# A minibinder for a peptidase C51 domain

The target was a peptidase C51 domain-containing protein from Acetobacteraceae.

Target sequence: MKKLSVLLLLSLAACGGGREYSRASFNGPLQCAPYARARTGLKLSGTAASWWRQSAGRYAHTHVPRPGEVLVFRATSRVPSGHVSIVRRQVSDRTILVDHANWEPGRIDRNVPITDISPSHDWTLVRVWWAPVHAVGRRAYPTYGFISPRISLADMNDAS

Starting binder sequence: QSAEYRRQQRYYLLRTIAMLGLDEKDDRKTIASGKSSEKEKEEAREEIKQIRAAVKEYREKLKQ

Backbone model:
């Protein structure tokens, strides 16, 4: 009701990315994952690709982007440990803006586009912004879908 | 800078160079394909130019 609308607005404004961790505060081979964990509060670890398996039965899986959800990329030869991107907002039917770290080594990219090119319109195949060409790149990346952070059982009981 | 930080940076630079190599290979296939439009070929040529510039920059960083 009113609290949900206010929280959504404050979440968008408060999460405007201006409070992102600096590049220097992320260490380790999973820099995108620690960044996403810090921003979302997800209790997941290990490689970015492993987040999908770990989240099963713990967090909702969706194929519809919503702010705060995490898009999980499959591990491939191009992205050997997978990747994770945080959904900021949807700007068109097949385009979202995301925040993510280490898509380019040592960078945090904020509010950059990812486009859905999947045949089923379920975000399982995407293209990702690549700054050198100032556009969404030519490469297609397979994903599992979105992990939705959710309230623990204790928080859900308190909210009811 | 810690030795761990330098090790991590080197890992990501090397991994990114390898990924861009795969991308360049795909772009070369696009340029060679009779099924690619002229627009696709031009985009692929521009991407190869940017890949090579990025790889050169990353290799310079690896020497530091």
């Amino acid at each position: 009701m009113k609290k949900l609308s206010v929280l959504l607005l404050l979440s968008l404004a408060a999460c405007g990315g201006g409070r992102e961790y600096s590049r220097a505060s992320f260490n380790g081979p999973l820099q995108c994952a620690p960044y996403a964990r810090a921003r979302t509060g997800l209790k997941l670890s290990g490689t970015a690709a492993s987040w999908w398996r770990q989240s099963a039965g713990r967090y909702a899986h969706t194929h519809v982007p919503r702010p705060g959800e995490v898009l999980v990329f499959r591990a491939t030869s191009r992205v050997p440990s997978g990747h994770v991107s945080i959904v900021r907002r949807q700007v068109s039917d097949r385009t979202i803006l995301v925040d993510h770290a280490n898509w380019e080594p040592g960078r945090i990219d904020r509010n950059v586009p990812i486009t859905d090119i999947s045949p089923s319109h379920d975000w399982t195949l995407v293209r990702v912004w690549w700054a050198p060409v100032h556009a969404v790149g030519r490469r297609a990346y397979p994903t599992y879908g979105f992990i939705s952070p959710r309230i623990s059982l204790a928080d859900m009981n308190d909210a009811s | 800078q810690s030795a761990e930080y330098r090790r991590q940076q080197r890992y990501y630079l090397l991994r990114t160079i390898a990924m861009l190599g795969l991308d360049e290979k795909d772009d070369r296939k696009t340029i060679a394909s009779g099924k690619s439009s002229e627009k696709e070929k031009e985009e692929a040529r521009e991407e190869i130019k940017q890949i090579r510039a990025a790889v050169k920059e990353y290799r310079e960083k690896l020497k530091q």

Every structure and binding effect described here was predicted by computation, not measured.

## The binder's acidic residues and first helix

The first step put alanine in place of Met19 and glutamate in place of Asp27 in the binder's first helix. Met19 had rested against the target's Arg78, and Asp27 had formed salt bridges with its Arg138 and Arg139. What followed was a large predicted impairment of binding. No reliable pose emerged, and either the shortened hydrophobic side chain or the lengthened acid could have been responsible.

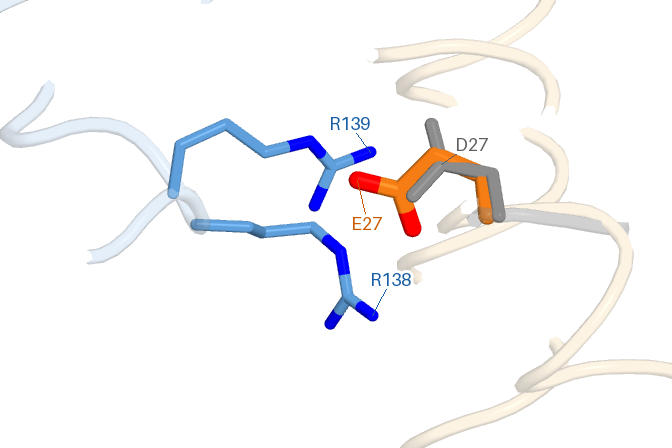
Glutamate in place of binder Asp27 near target Arg138 and Arg139, with the old side chain gray, the new one orange and target residues blue. In every panel, a dashed line is a polar contact in that particular model; the description keeps to bonds found in a majority of the models.

The next step placed glutamate at Asp23 and arginine at Glu47. Asp23 had paired with target Arg78 and Arg139, while Glu47, in the second helix, had paired with Arg138 and Arg139. This binder was a weaker predicted hit than the incumbent, still the starting design. Its placement was uncertain. Repulsion between the new arginine and the target's arginines was a plausible cause, though the longer acid may have contributed.

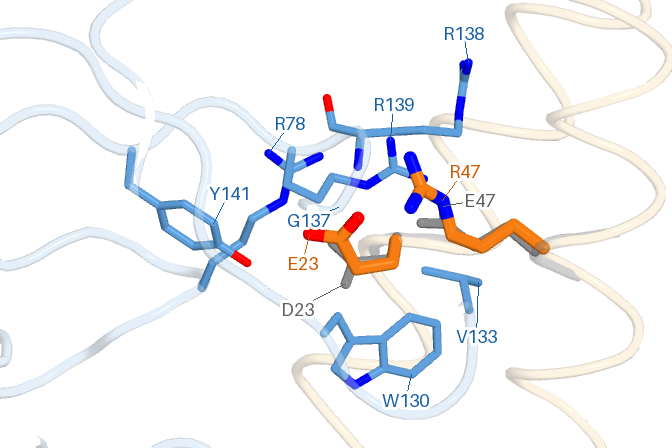
The replacements of binder Asp23 by glutamate and Glu47 by arginine, near target Arg78, Arg138 and Arg139.

Tyrosine was then tried in place of Gln8, a first-helix residue that had touched target Asn27. The computed effect on binding was favorable, and the variant became the incumbent. Tyr8 lay against target Ala14 and Pro29 and hydrogen-bonded to the backbone of Ala14. Binder Tyr5 also reached Pro29, and binder Asp26 gained a salt bridge to target Arg139. The ring probably offered a broader packing surface than glutamine while still supplying a polar group.

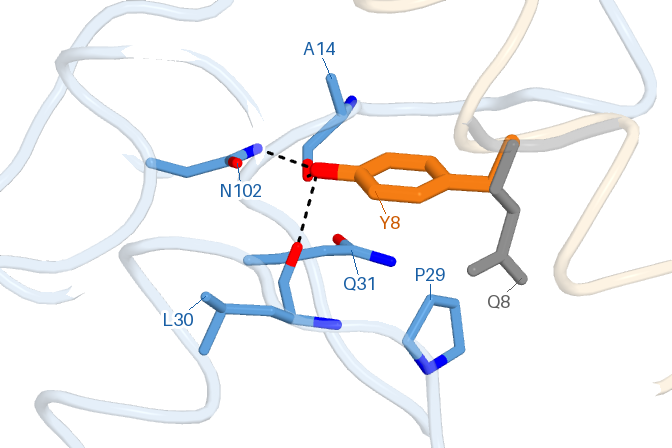
Tyrosine in place of binder Gln8, with target Ala14, Pro29 and Leu30.

With Tyr8 retained, aspartate went in place of Glu47, which now touched target Val133 as well as Arg138 and Arg139. The model indicated a greatly weakened interface. Asp47 kept the salt bridges but missed Val133, and the contacts of binder Asp26 with target Arg139 and binder Gln50 with target Pro132 disappeared. Charge alone was apparently insufficient here; glutamate's extra methylene seemed to provide useful reach.

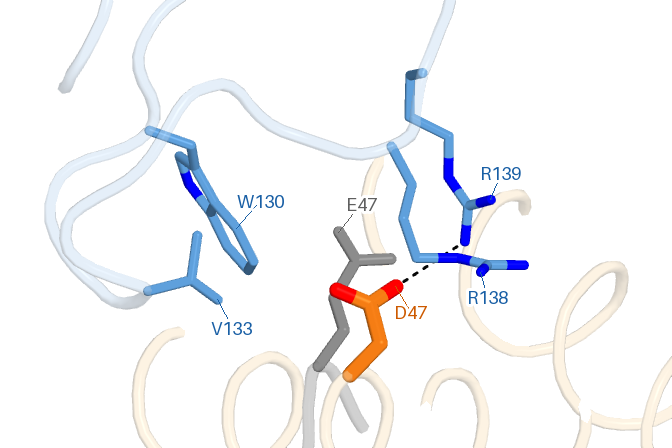
Aspartate in place of binder Glu47, with target Val133, Arg138 and Arg139.

The following step combined asparagine in place of Tyr8 with serine in place of Ala44. Tyr8 had engaged target Ala14 and Pro29, whereas Ala44 had only grazed Arg138. With these replacements, the predicted interaction was severely undermined. The binder had no dependable pose. Loss of the ring was the likelier cause, but the serine was not tested separately.

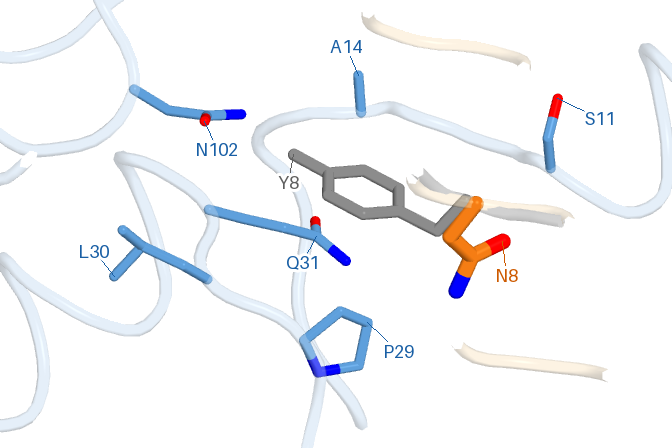
Asparagine in place of binder Tyr8, near target Ala14 and Pro29.

## Around the target's arginines

In the binder's second helix, proline was put in place of Glu40 and aspartate in place of Glu43. Glu40 had been at the edge of contact with target Arg138, and Glu43 had formed a salt bridge to it. The mutant was classified as reducing predicted affinity. Both new residues only brushed Arg138, and binder Tyr5 left target Pro29. The shorter acid probably fell short of its partner, and proline may have disturbed the helix.

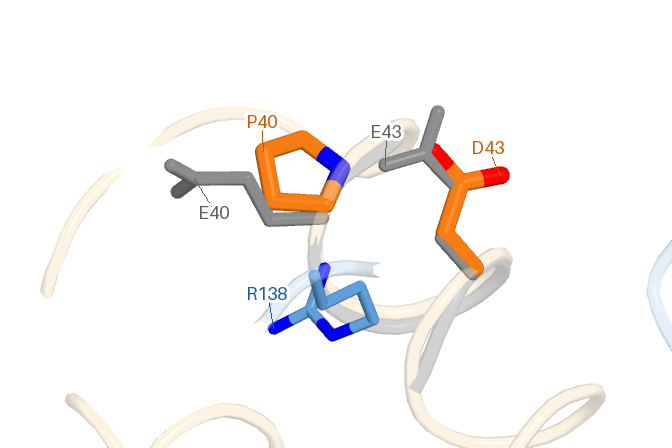
Proline in place of binder Glu40 and aspartate in place of Glu43, beside target Arg138.

The binder was next changed by glutamate in place of Tyr11 and proline in place of Asp26. Tyr11 had no persistent partner in the incumbent, while Asp26 bridged target Arg78 and Arg139. Modelled binding was heavily impaired, and no trustworthy pose was found. Proline removed both a charge and a backbone hydrogen-bond donor from the first helix, a plausible explanation that could not be separated from the effect of Glu11.

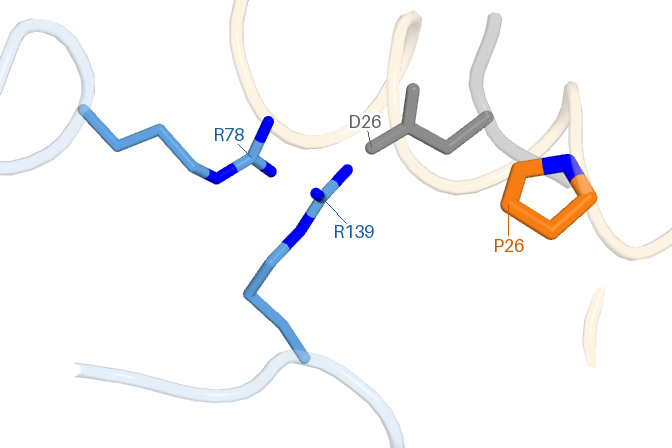
Proline in place of binder Asp26, near target Arg78 and Arg139.

Another step restored glutamine in place of Tyr8 and put leucine in place of Gln50. Tyr8 had sat against target Ala14 and Pro29, and Gln50 against Trp130, Pro132 and Val133. The result was a far weaker predicted hit than the incumbent. It had no settled position on the target. Undoing the earlier gain presumably cost something, leaving leucine's own effect unknown.

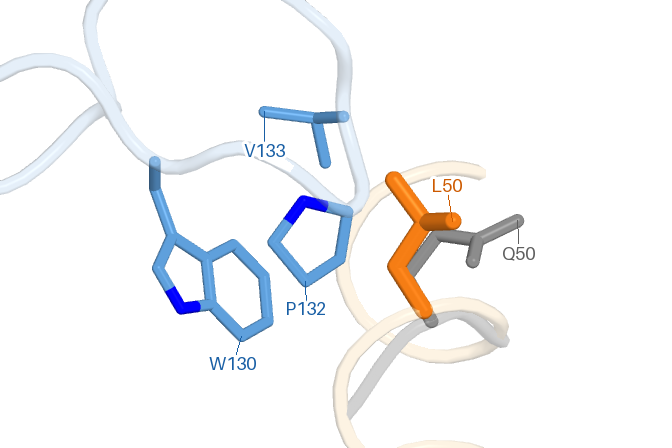
Leucine in place of binder Gln50, near target Trp130, Pro132 and Val133.

Leucine in place of Thr16 was then paired with isoleucine in place of Asp23. Thr16 had touched target Pro105; Asp23 had made its salt bridges to Arg78 and Arg139, plus a backbone hydrogen bond with the latter. The predicted effect was strongly detrimental. The complex could not be modelled with confidence. Isoleucine offered nothing to the arginines' charges, though the bulkier Leu16 might also have interfered.

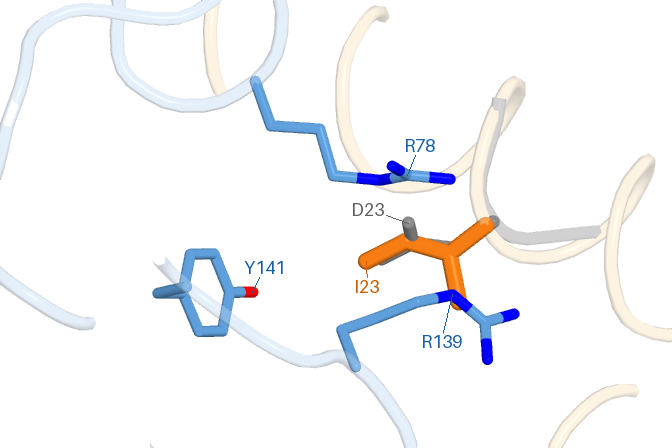
Isoleucine in place of binder Asp23, near target Arg78 and Arg139.

## The second helix and its neighbors

Glutamate was tried alone in place of Gln50, whose neighbors were target Trp130, Pro132 and Val133. According to the model, it weakened the interface. Glu50 touched the same residues, but the pose shifted. Because the two side chains are nearly alike in shape, the likely cost was holding a charge against a largely nonpolar patch.

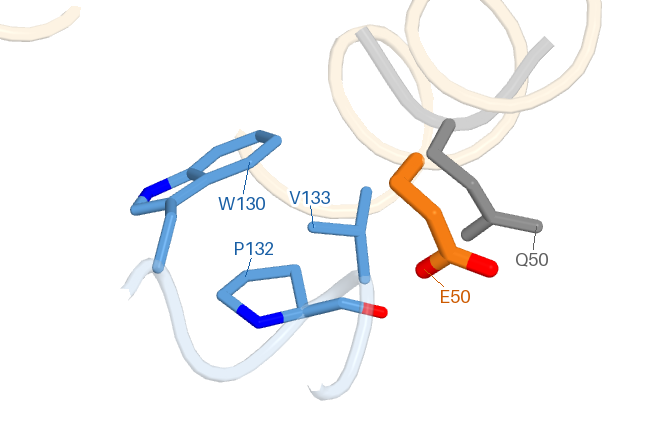
Glutamate in place of binder Gln50, with target Trp130, Pro132 and Val133.

The next step introduced glutamine in place of Glu24 and tyrosine in place of Ala44. The old residues had made only glancing contact with target Arg139 and Arg138, respectively. The predicted interaction was about as strong as before, and the incumbent stayed. Neither new residue found a lasting partner, and the binder took a different pose, so the tie did not show that the original arrangement could accommodate them.

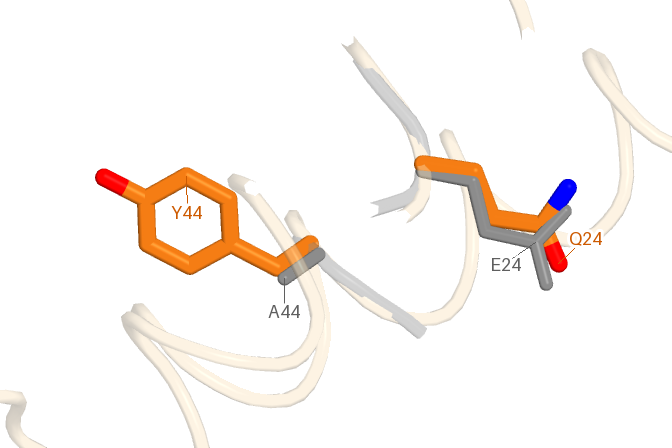
Glutamine in place of binder Glu24 and tyrosine in place of Ala44.

Glutamate in place of Asp26 came with glutamine in place of Glu47. Both old residues had paired with target Arg139, Asp26 also with Arg78 and Glu47 also with Arg138. This mutant was classed as sharply reducing predicted affinity. No convincing pose remained. Neutralizing position 47 and lengthening position 26 could each have disrupted the shared network of salt bridges.

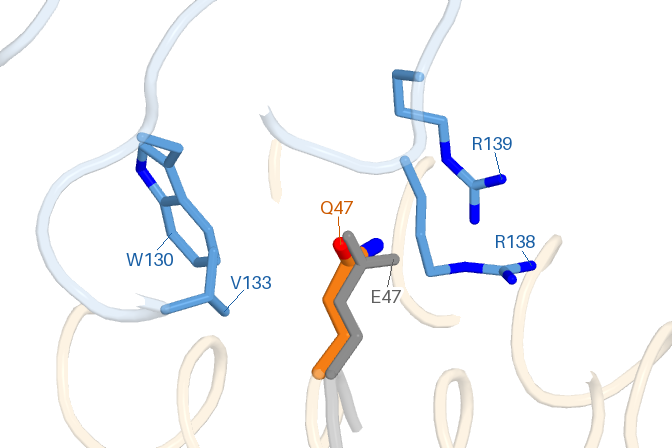
Glutamine in place of binder Glu47, near target Val133, Arg138 and Arg139.

Tyrosine in place of Ala44 was tried again, now with isoleucine in place of Arg7. Ala44 had skimmed target Arg138, and Arg7 had made no consistent contact. A large computed impairment followed. Neither new side chain engaged the target, yet the pose moved. Binder Glu46 and Gln50 met target Arg138 and binder Ala54 met Trp130, while binder Tyr8 and Thr16 left target Pro29 and Pro105, and binder Asp23 lost its backbone hydrogen bond. The contacts did not reveal what drove the movement.

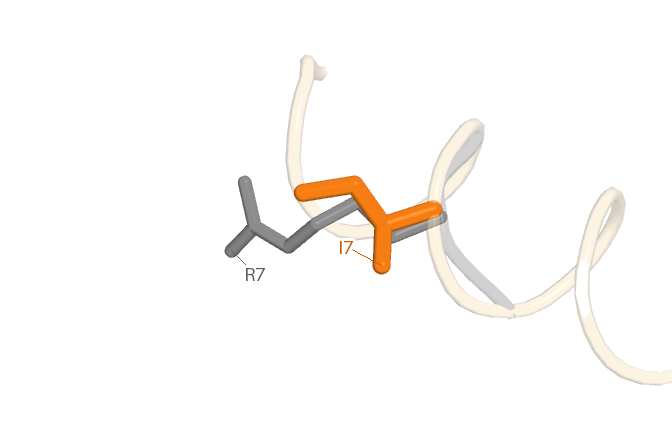
Isoleucine in place of binder Arg7.

Threonine was then put in place of both Arg7, which lacked a regular partner, and Glu47, which contacted target Val133, Arg138 and Arg139. This binder was predicted to be a weaker hit than the incumbent. Thr7 stayed clear of the target, and Thr47 scarcely reached Arg138. Binder Asp26, Thr30 and Gln50 lost contacts with target Arg139, Arg138 and Pro132, respectively. A new hydrogen bond from binder Tyr58 to target Glu104 apparently could not compensate, again suggesting a need for a long acid at 47.

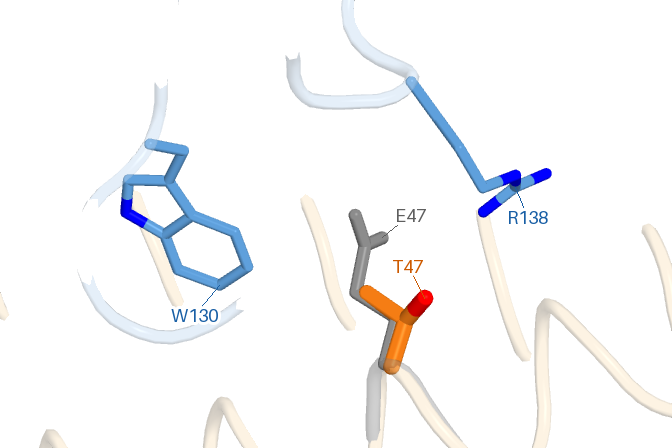
Threonine in place of binder Glu47, with target Trp130 and Arg138.

## The binder's aromatic positions

Phenylalanine went in place of both Tyr8, the partner of target Ala14 and Pro29, and Ile51, which had leaned on target Trp130. The expected effect on binding was highly detrimental. The pose was left unresolved. Phe8 lacked the hydroxyl available for hydrogen bonding, and Phe51 may have crowded Trp130; the step could not distinguish these explanations.

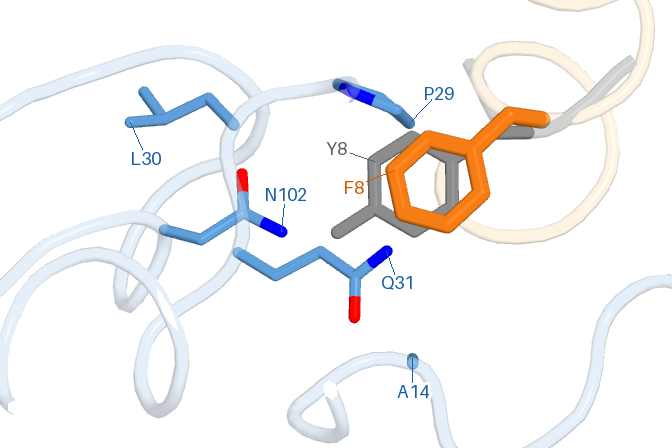
Phenylalanine in place of binder Tyr8, near target Ala14 and Pro29.

In the second helix, asparagine was put in place of Gln50 and arginine in place of Tyr58. Gln50 had contacted target Trp130, Pro132 and Val133, and Tyr58 had contacted Pro105. The model indicated a greatly strengthened interface, and this variant became the incumbent. Asn50 retained only Val133, while Arg58 formed a salt bridge with target Glu104 and lay along Pro132. The pose shifted, bringing binder Tyr5 and Tyr8 onto target Phe26 and taking binder Thr16 off Pro105. The new charge pair was an attractive explanation, but the shorter amide might have allowed the shift, and neither replacement was tested alone.

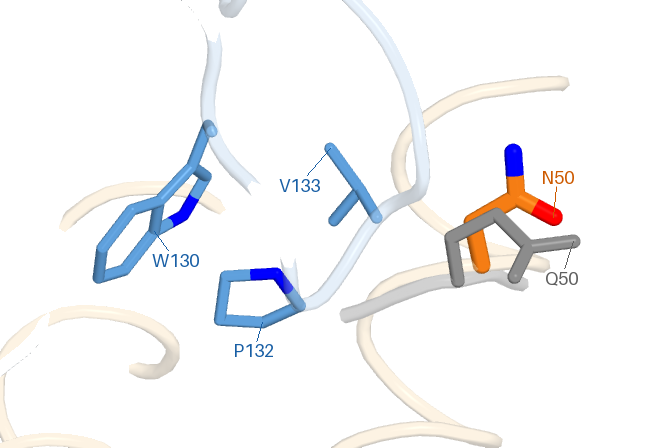
Asparagine in place of binder Gln50, with target Trp130, Pro132 and Val133.

On that background, phenylalanine was tried in place of Tyr11, which had no stable contact with the target. The predicted interaction was essentially undisturbed, and the incumbent was kept. Phe11 likewise found no partner, suggesting that the hydroxyl contributed little.

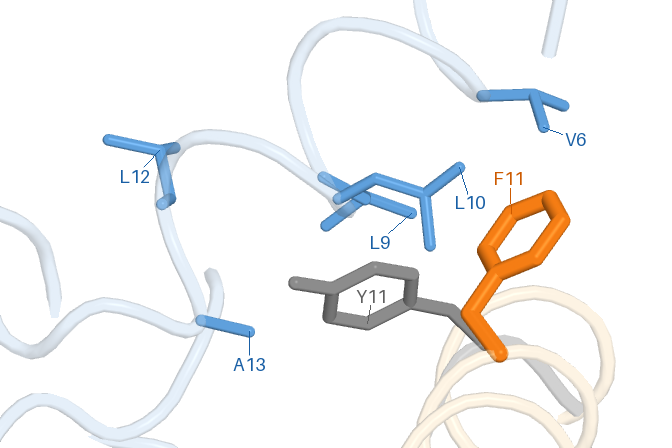
Phenylalanine in place of binder Tyr11, with target Leu9, Leu10 and Ala13.

## The complete interface

The best design carried Tyr8, Asn50 and Arg58. It was predicted to bind far better than the starting design, with a confidently modelled interface.

Final binder sequence: QSAEYRRYQRYYLLRTIAMLGLDEKDDRKTIASGKSSEKEKEEAREEIKNIRAAVKERREKLKQ

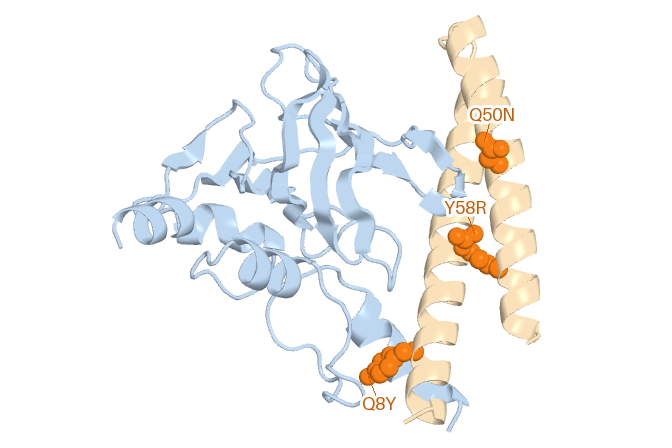
The final complex, with the target pale blue, the binder pale orange and side chains that differ from the start as orange spheres.

The predictions favored acidic side chains facing the target's Arg78, Arg138 and Arg139, supplied by aspartates at binder positions 23, 26 and 27 and glutamates at 43 and 47. The evidence on length was clearest at 47, where shortening alone was costly.

They also favored nonpolar packing beside this charged region. Binder Thr16, Met19 and Leu20 covered target Trp130, and Leu20 and Ala54 touched Pro132. Binder Tyr5 and Tyr8 met target Phe26, while binder Tyr12 hydrogen-bonded to the backbone of Leu30 and lay against Pro105. Of these positions, only the tyrosine at 8 was supported by an isolated replacement. A small neutral amide at 50, against target Val133, and arginine at 58, opposite target Glu104, were favored as a pair.

The predictions argued against removing or resizing the acids, placing a negative charge at 50, or giving up Tyr8. Both variants with a new helical proline also fared worse, although each carried a second replacement.